Engineer: The target is a bacterial SiaC family regulatory phosphoprotein domain-containing protein: MENLIIHATEYTPHIAFDVEKNILEIKGYSYPENAMAFYAPMFDWLHGYFSRLKSQADILLNIEIIYFNSSSSKVLLDLFDLLNEQTLNKGIQSTVNWIYEEEDEDMLEFGQEFQEDFPSITFHFVKKHSE

The starting nanobody, numbered sequentially along its chain, is: EVQLLESGGGEVQPGGSLRLSCAASGFTFSSYHMSWYRQAPGKQREWVSTIFKDGRAFYAESVKGRFTISRDNAKNTLYLQMSSLRAEDTAVYYCAKLGRRGFGDDPASVDYWGQGTLVTVKP

Structure prediction before any mutation:
């Protein structure tokens, strides 16, 4: 299967999912007016990806979202639910790098709340310093 | 105590322009994302635009290209420049302070509402 690449827009993030490296990246702003429509290709791709992924595989998800709307937060819940299902069904181990701006304590707290809801997923909270 | 005081509403002809202002007090304005919402008679309050604390702005599709949200952190003031106004823009417009972790497109994410300012676009 081919990699997934969705280029960023002013309102939507860059999505780059690499099937060979098992590295899944979401970066930018997530403020789509119709989050279900925007993210549907991502979930379709993920269903195909997980159907082919071997048991006990390790995947890395890099999330660097600067701002997201409430419908996007529900999408993140659905994404983590999907990751949790793969752990339960196939023993797939998911690591999430939650990448946040150094002074953005609110974004850090969002990541910590997701961590609490999904104890089977390993979260790393990665502080992004000004370059 | 948080206060949000809107002004600049009024009557305007189709195709006209208005500039709304919201004077904010009682919180560190520069630390919060801010939004405009509107409510037409008999309808639910709908999201219009959000401006983030870093100045990034997002708009509902129905107003994109016609409305411009801005903020002046030195004056603790939120603005909405409205142009090319249509009859369907008639509504009470509300300044909204989002919570520290507010999303800006859902009324449930709003910490505090202003009292509103009426905009009427004449038929």
């Amino acid at each position: 299967m081919e990699n997934l690449i969705i280029h960023a827009t002013e309102y939507t993030p860059h999505i780059a999912f690499d099937v060979e490296k098992n590295i899944l990246e979401i970066k930018g702003y997530s403020y789509p007016e119709n989050a279900m429509a925007f993210y549907a290709p991502m979930f379709d791709w993920l269903h195909g990806y997980f159907s082919r992924l071997k048991s006990q595989a390790d995947i890395l998800l890099n999330i660097e979202i600067i701002y997201f709307n409430s419908s996007s937060s529900k999408v993140l819940l659905d994404l983590f639910d999907l990751l949790n299902e793969q752990t339960l069904n196939k023993g797939i181990q998911s690591t999430v790098n939650w990448i946040y701006e150094e002074e953005d304590e609110d974004m850090l707290e969002f990541g910590q709340e997701f961590q609490e809801d999904f104890p089977s997923i390993t979260f790393h909270f990665v502080k992004k310093h000004s370059e | 105590e948080v206060q949000l005081l809107e002004s600049g509403g009024g009557e305007v002809q189709p195709g006209g322009s208005l500039r709304l202002s919201c004077a904010a007090s009682g919180f560190t304005f520069s630390s919060y994302h801010m939004s405009w919402y509107r409510q037409a008679p008999g309808k639910q309050r709908e999201w219009v635009s959000t401006i983030f604390k870093d100045g990034r702005a997002f708009y509902a599709e129905s107003v994109k290209g016609r409305f411009t949200i801005s903020r002046d952190n030195a004056k603790n003031t939120l603005y909405l420049q409205m142009s090319s106004l249509r009859a369907e823009d008639t509504a009470v417009y509300y300044c909204a302070k989002l919570g520290r972790r507010g999303f800006g497109d859902d009324p449930a994410s709003v910490d505090y509402w202003g009292q509103g300012t009426l905009v009427t676009v004449k038929p």

Analyst: Nothing here is measured; all structures and effects on binding are computed predictions.

Engineer: Binder Asp105, in CDR3, hydrogen-bonds to target Asn69 and Ser70, and through its backbone to Tyr31. What does Asp105Glu do?

Analyst: It is predicted to destabilize the complex greatly, so the starting design remains the running best. No reliable pose emerges. Glutamate keeps the charge, but its extra methylene probably pushes the carboxylate out of register with its partners.

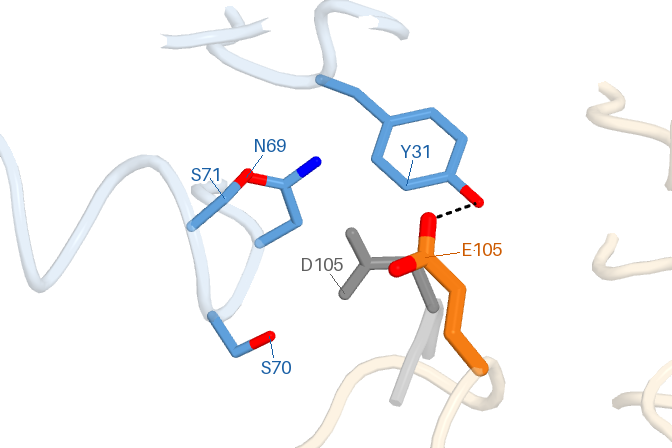
Asp105Glu is shown with the old side chain gray, the new one orange, and target Tyr31, Asn69, Ser70 and Ser71 blue. These views use one predicted model apiece and draw its polar contacts as dashes; the discussion ignores those that don't recur across predictions.

Engineer: In CDR2, Arg56 hydrogen-bonds to target Tyr29. In CDR3, Arg101 touches target Asp106 and Phe110 and forms salt bridges with Glu109 and Glu113. What about Arg56Phe with Arg101Ser?

Analyst: The pair is predicted to destabilize the complex severely and is dropped. The binder cannot be placed with confidence. Losing a positive charge beside an acidic helix is a plausible cause, though either swap could be responsible.

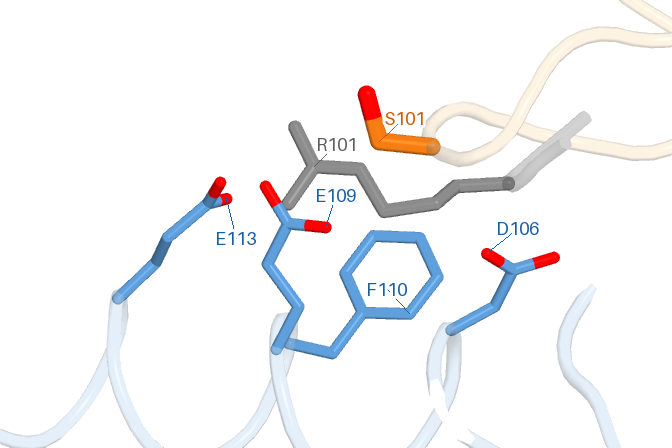
Arg101Ser is shown with target Asp106, Glu109, Phe110 and Glu113.

Engineer: Phe52 in CDR2 rests against target Tyr31 and Tyr67. Phe103 in CDR3 contacts target Phe68, Asn69, Ser70, Ser73 and Phe110, and its backbone bonds to Tyr31. How does Phe52Met with Phe103Gly fare?

Analyst: This variant is predicted to stabilize the complex and becomes the running best. Met52 keeps both tyrosine contacts, while Gly103 retains only the backbone bond. Binder Thr50 now meets target Tyr31, and binder Asp105 trades a bond to target Ser70 for bonds to Ser71. More flexible residues may let the loops settle differently, but neither swap can be credited alone.

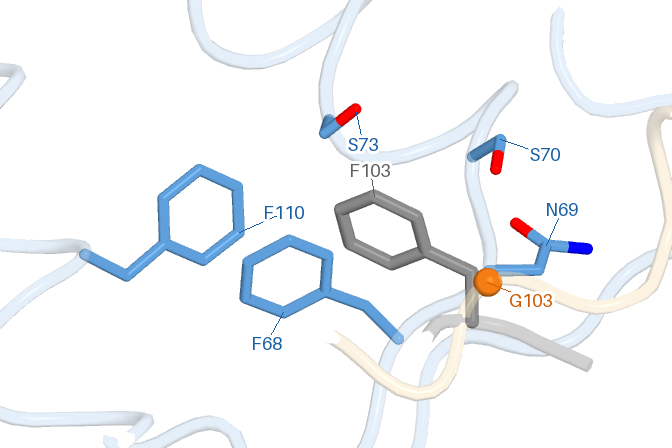
Phe103Gly is shown with target Phe68, Asn69, Ser70, Ser73 and Phe110.

Engineer: Binder Arg101 now touches target Phe110 and pairs with Glu113. What happens with Arg101Lys?

Analyst: Predicted stability is essentially unchanged, so arginine stays. Lysine bridges both target Glu109 and Glu113, but binder Asp54 and Asp105 each lose a hydrogen bond. Either positive side chain seems to serve here.

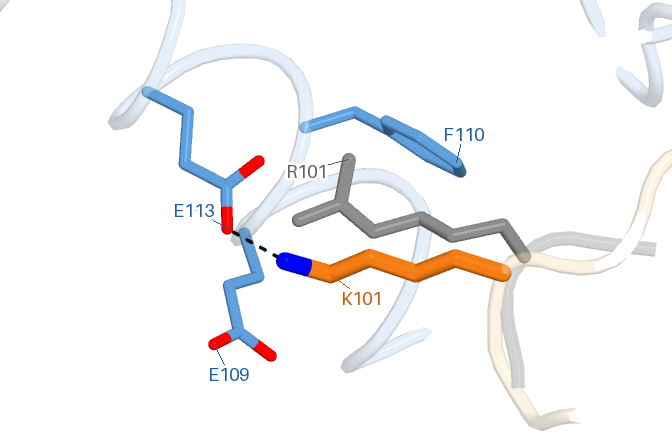
Arg101Lys is shown with target Glu109, Phe110 and Glu113.

Engineer: Phe58 in CDR2 lies against target Tyr11, Tyr29 and Tyr31, while Gly104 in CDR3 only grazes target Tyr31 and Ser70. What of Phe58Ala with Gly104Lys?

Analyst: Together they are predicted to destabilize the complex greatly, and neither is kept. With no trustworthy pose, the cause is uncertain: alanine would give up aromatic packing, and lysine may not fit where glycine sits.

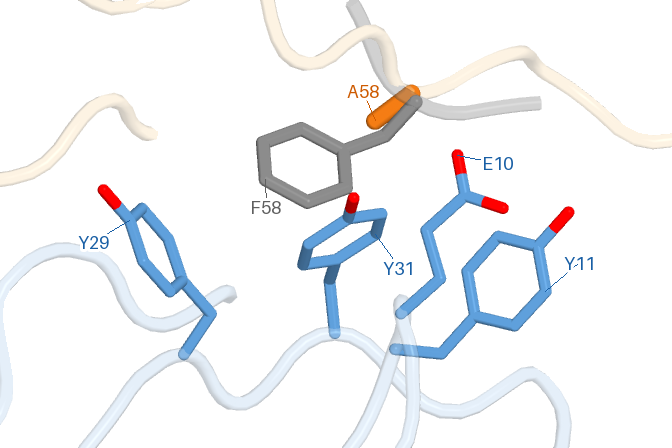
Phe58Ala is shown with target Glu10, Tyr11, Tyr29 and Tyr31.

Engineer: Tyr59 in CDR2 makes a backbone hydrogen bond to target Tyr11. And Tyr59Phe?

Analyst: The complex is predicted to be about as stable as before, and the running best stands. The bond persists, as expected for one that does not use the binder's hydroxyl.

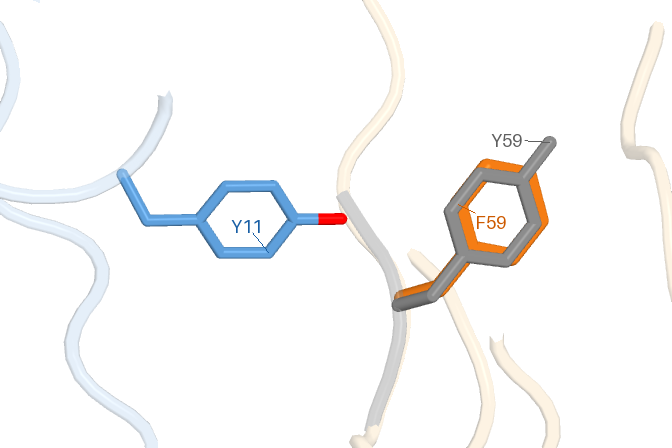
Tyr59Phe is shown with target Tyr11.

Engineer: Binder Gly104 skims target Tyr31 and Ser70, and its neighbour Asp105 bonds to target Asn69, Ser70 and Ser71. What do Gly104Leu and Asp105Thr do together?

Analyst: They are predicted to destabilize the complex sharply and are discarded. No dependable arrangement is found. Threonine probably cannot reproduce the carboxylate's hydrogen bonds, although leucine could also crowd the loop.

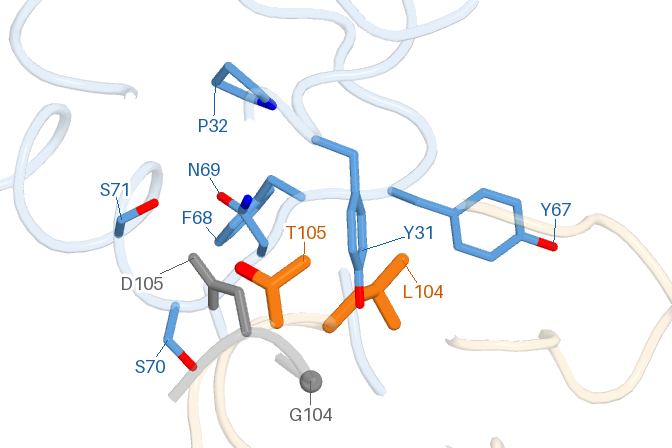
Asp105Thr and Gly104Leu are laid onto the earlier design's pose, near target Tyr31, Asn69, Ser70 and Ser71.

Engineer: Binder Arg56 hydrogen-bonds to target Tyr29 and leans on both it and Tyr67. How about Arg56Ile?

Analyst: That swap is predicted to stabilize the complex and joins the running best. Isoleucine touches Tyr29 without the hydrogen bond. Binder Asp54 regains packing against target Tyr67, binder Arg101 meets target Asp106 again, and binder Asp105 recovers its lost bond to target Ser70. A compact hydrophobic side chain may suit this aromatic surface better than a long, charged one.

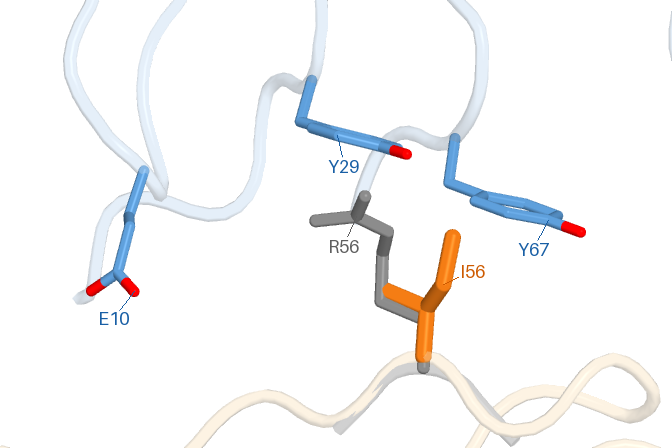
Arg56Ile is shown with target Glu10, Tyr29 and Tyr67.

Engineer: Binder Arg101 now contacts target Asp106 and Phe110 and bridges Glu109 and Glu113, while Gly102, beside it in CDR3, has no steady partner. What about Arg101Lys with Gly102Val?

Analyst: The combination is predicted to stabilize the complex, and both swaps carry forward. Lys101 keeps the salt bridges, and Val102 nestles against target Ser70 and Phe110. Binder Gly103 exchanges its bond to target Tyr31 for backbone-to-backbone bonds with Phe68 and Ser70. Since lysine alone is neutral in an earlier background, valine's added packing is the likelier contributor, though it is not isolated.

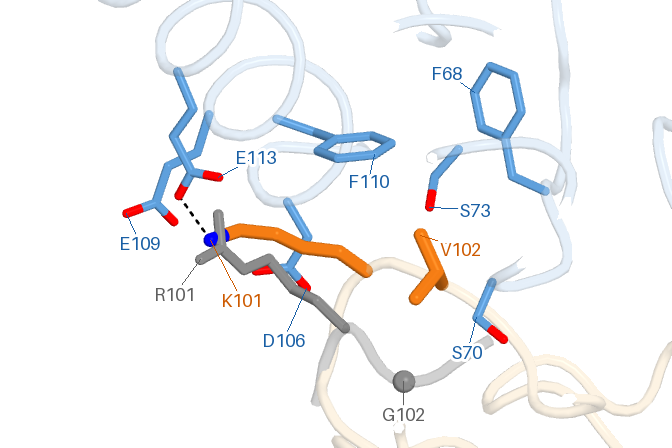
Arg101Lys and Gly102Val are shown with target Ser70, Asp106, Glu109, Phe110 and Glu113.

Engineer: Binder Phe58 now touches target Tyr67 as well as Tyr11, Tyr29 and Tyr31. What does Phe58His give?

Analyst: Histidine is predicted to destabilize the complex greatly, so phenylalanine stays. The pose is unresolved, but a smaller, more polar ring probably packs less well among these tyrosines.

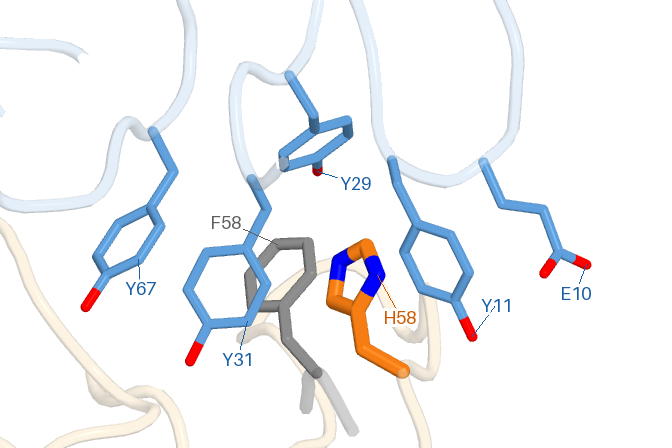
Phe58His is shown with target Glu10, Tyr11, Tyr29, Tyr31 and Tyr67.

Engineer: His33 in CDR1 just brushes target Tyr67, and binder Gly103 bonds to the target backbone at Phe68 and Ser70. What follows from His33Phe with Gly103Asn?

Analyst: This variant is predicted to destabilize the complex strongly and is set aside. Phe33 meets Tyr67, and Asn103 still bonds to Phe68 and Ser70. However, binder Ile56 and Phe58 lose contact with Tyr67, and framework Lys64 loses its salt bridge to target Glu10. Added bulk at either site may shift the binder.

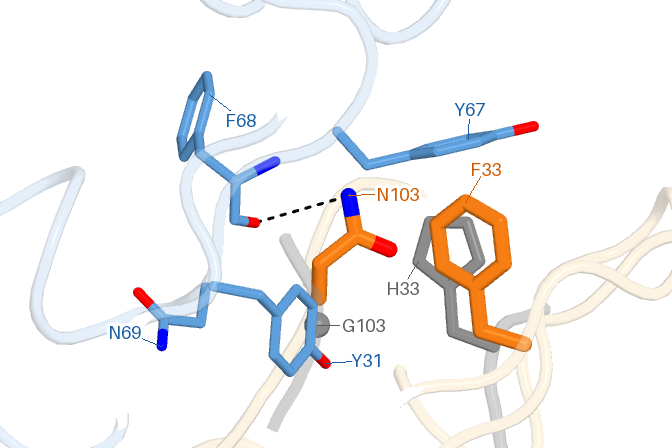
Gly103Asn and His33Phe are shown with target Tyr31, Tyr67, Phe68 and Asn69.

Engineer: Binder Tyr59 still has its backbone bond to target Tyr11. How does Tyr59Trp compare?

Analyst: It is predicted to destabilize the complex, so tyrosine remains. The bond survives, but binder Phe58 loses target Tyr67. The larger ring may disturb its neighbour's packing.

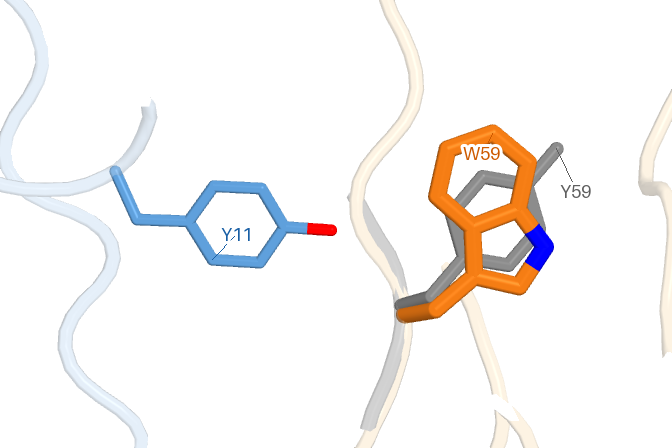
Tyr59Trp is shown with target Tyr11.

Engineer: And Phe58Tyr, where the binder's ring sits among target Tyr11, Tyr29, Tyr31 and Tyr67?

Analyst: The added hydroxyl is predicted to destabilize the complex severely, leaving the running best unchanged. No convincing pose results. Taken with histidine, this suggests a site that tolerates little change in shape or polarity.

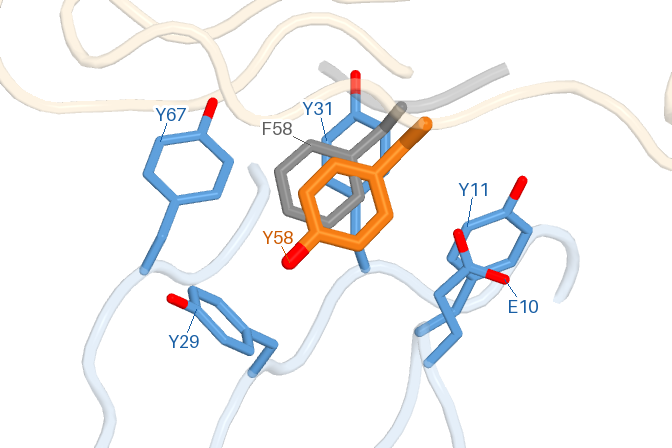
Phe58Tyr is shown with target Glu10, Tyr11, Tyr29, Tyr31 and Tyr67.

Engineer: Lys53 in CDR2 pairs with target Asp106. Binder Lys101 bridges target Glu109 and Glu113 and touches Asp106 and Phe110. What about Lys53His with Lys101Arg?

Analyst: These swaps are predicted to destabilize the complex greatly and are not kept. His53 lies against target Tyr67, Arg101 only skims target Tyr67 and Asp106, and both positions lose their salt bridges. Arginine reaches the glutamates in earlier designs, so the trouble may lie in losing the charge at 53, or in how arginine fits beside Val102.

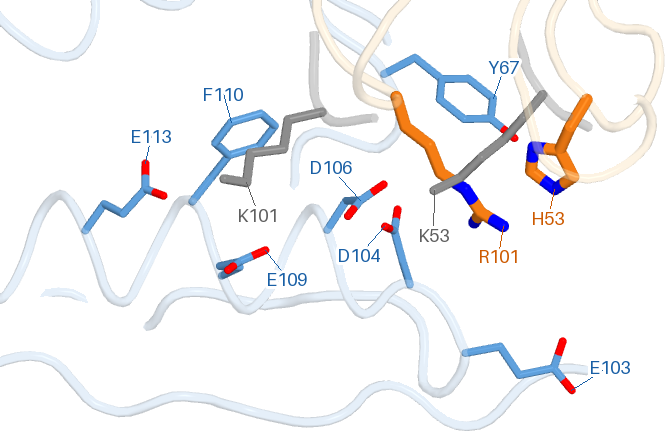
Lys101Arg and Lys53His are shown with target Tyr67, Asp106, Glu109, Phe110 and Glu113.

Engineer: Binder Met52 touches target Tyr67, and binder Gly103 pairs with the backbone of target Phe68 and Ser70. What does Met52Phe with Gly103Ile do?

Analyst: The pair is predicted to destabilize the complex sharply and is dropped. Phe52 contacts target Tyr31 and Tyr67. Ile103 presses against target Phe68, Asn69, Ser70 and Phe110 but lacks the backbone bonds. Binder Thr50 also loses target Tyr31, and binder Lys53 its salt bridge. The added packing apparently cannot repay these losses, though the blame cannot be divided between the swaps.

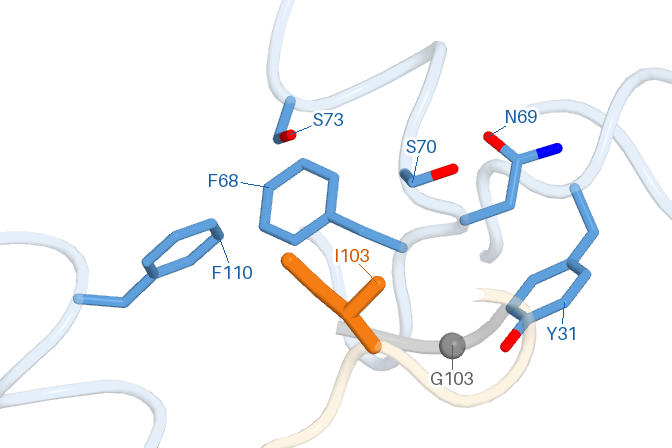
Gly103Ile is shown with target Tyr31, Phe68, Asn69, Ser70, Ser73 and Phe110.

Engineer: Which design is best overall?

Analyst: The one carrying Phe52Met, Arg56Ile, Arg101Lys, Gly102Val and Phe103Gly. Its interface is confidently modelled, and its complex is predicted to be far more stable than the starting one. Its sequence is: EVQLLESGGGEVQPGGSLRLSCAASGFTFSSYHMSWYRQAPGKQREWVSTIMKDGIAFYAESVKGRFTISRDNAKNTLYLQMSSLRAEDTAVYYCAKLGRKVGGDDPASVDYWGQGTLVTVKP

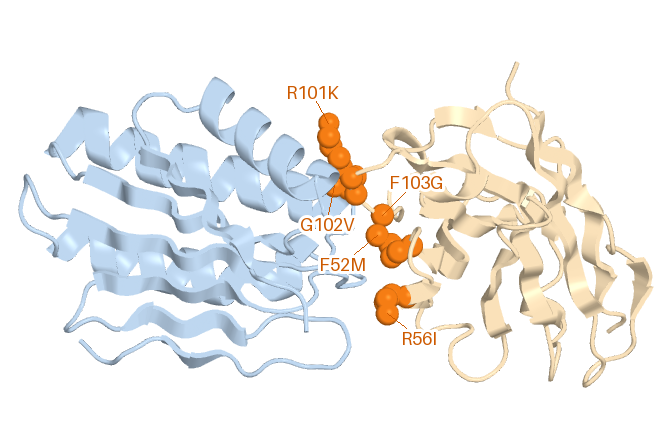
The whole final complex is shown with the target pale blue, the binder pale orange, and side chains that differ from the start as orange spheres.

Engineer: What does this target want from a binder?

Analyst: Against the target's Tyr11, Tyr29, Tyr31 and Tyr67, the predictions favor a hydrophobic CDR2 face, with phenylalanine at 58 and isoleucine at 56, alongside Met52. Facing target Asp106, Glu109 and Glu113, they favor positive charge, supplied by binder Lys53, Arg100 and Lys101. Along target Phe68 to Ser71, they favor a close-fitting CDR3, with valine at 102 for packing, glycines at 103 and 104 for backbone bonds, and aspartate at 105 for its hydrogen-bond network. Several of these preferences rest on paired swaps or modelled contacts alone.

Single swaps argue against polar rings at binder position 58, tryptophan at 59 and the longer glutamate at 105. Paired swaps also caution against adding bulk at 103 or 104, or removing positive charge opposite the acidic helix.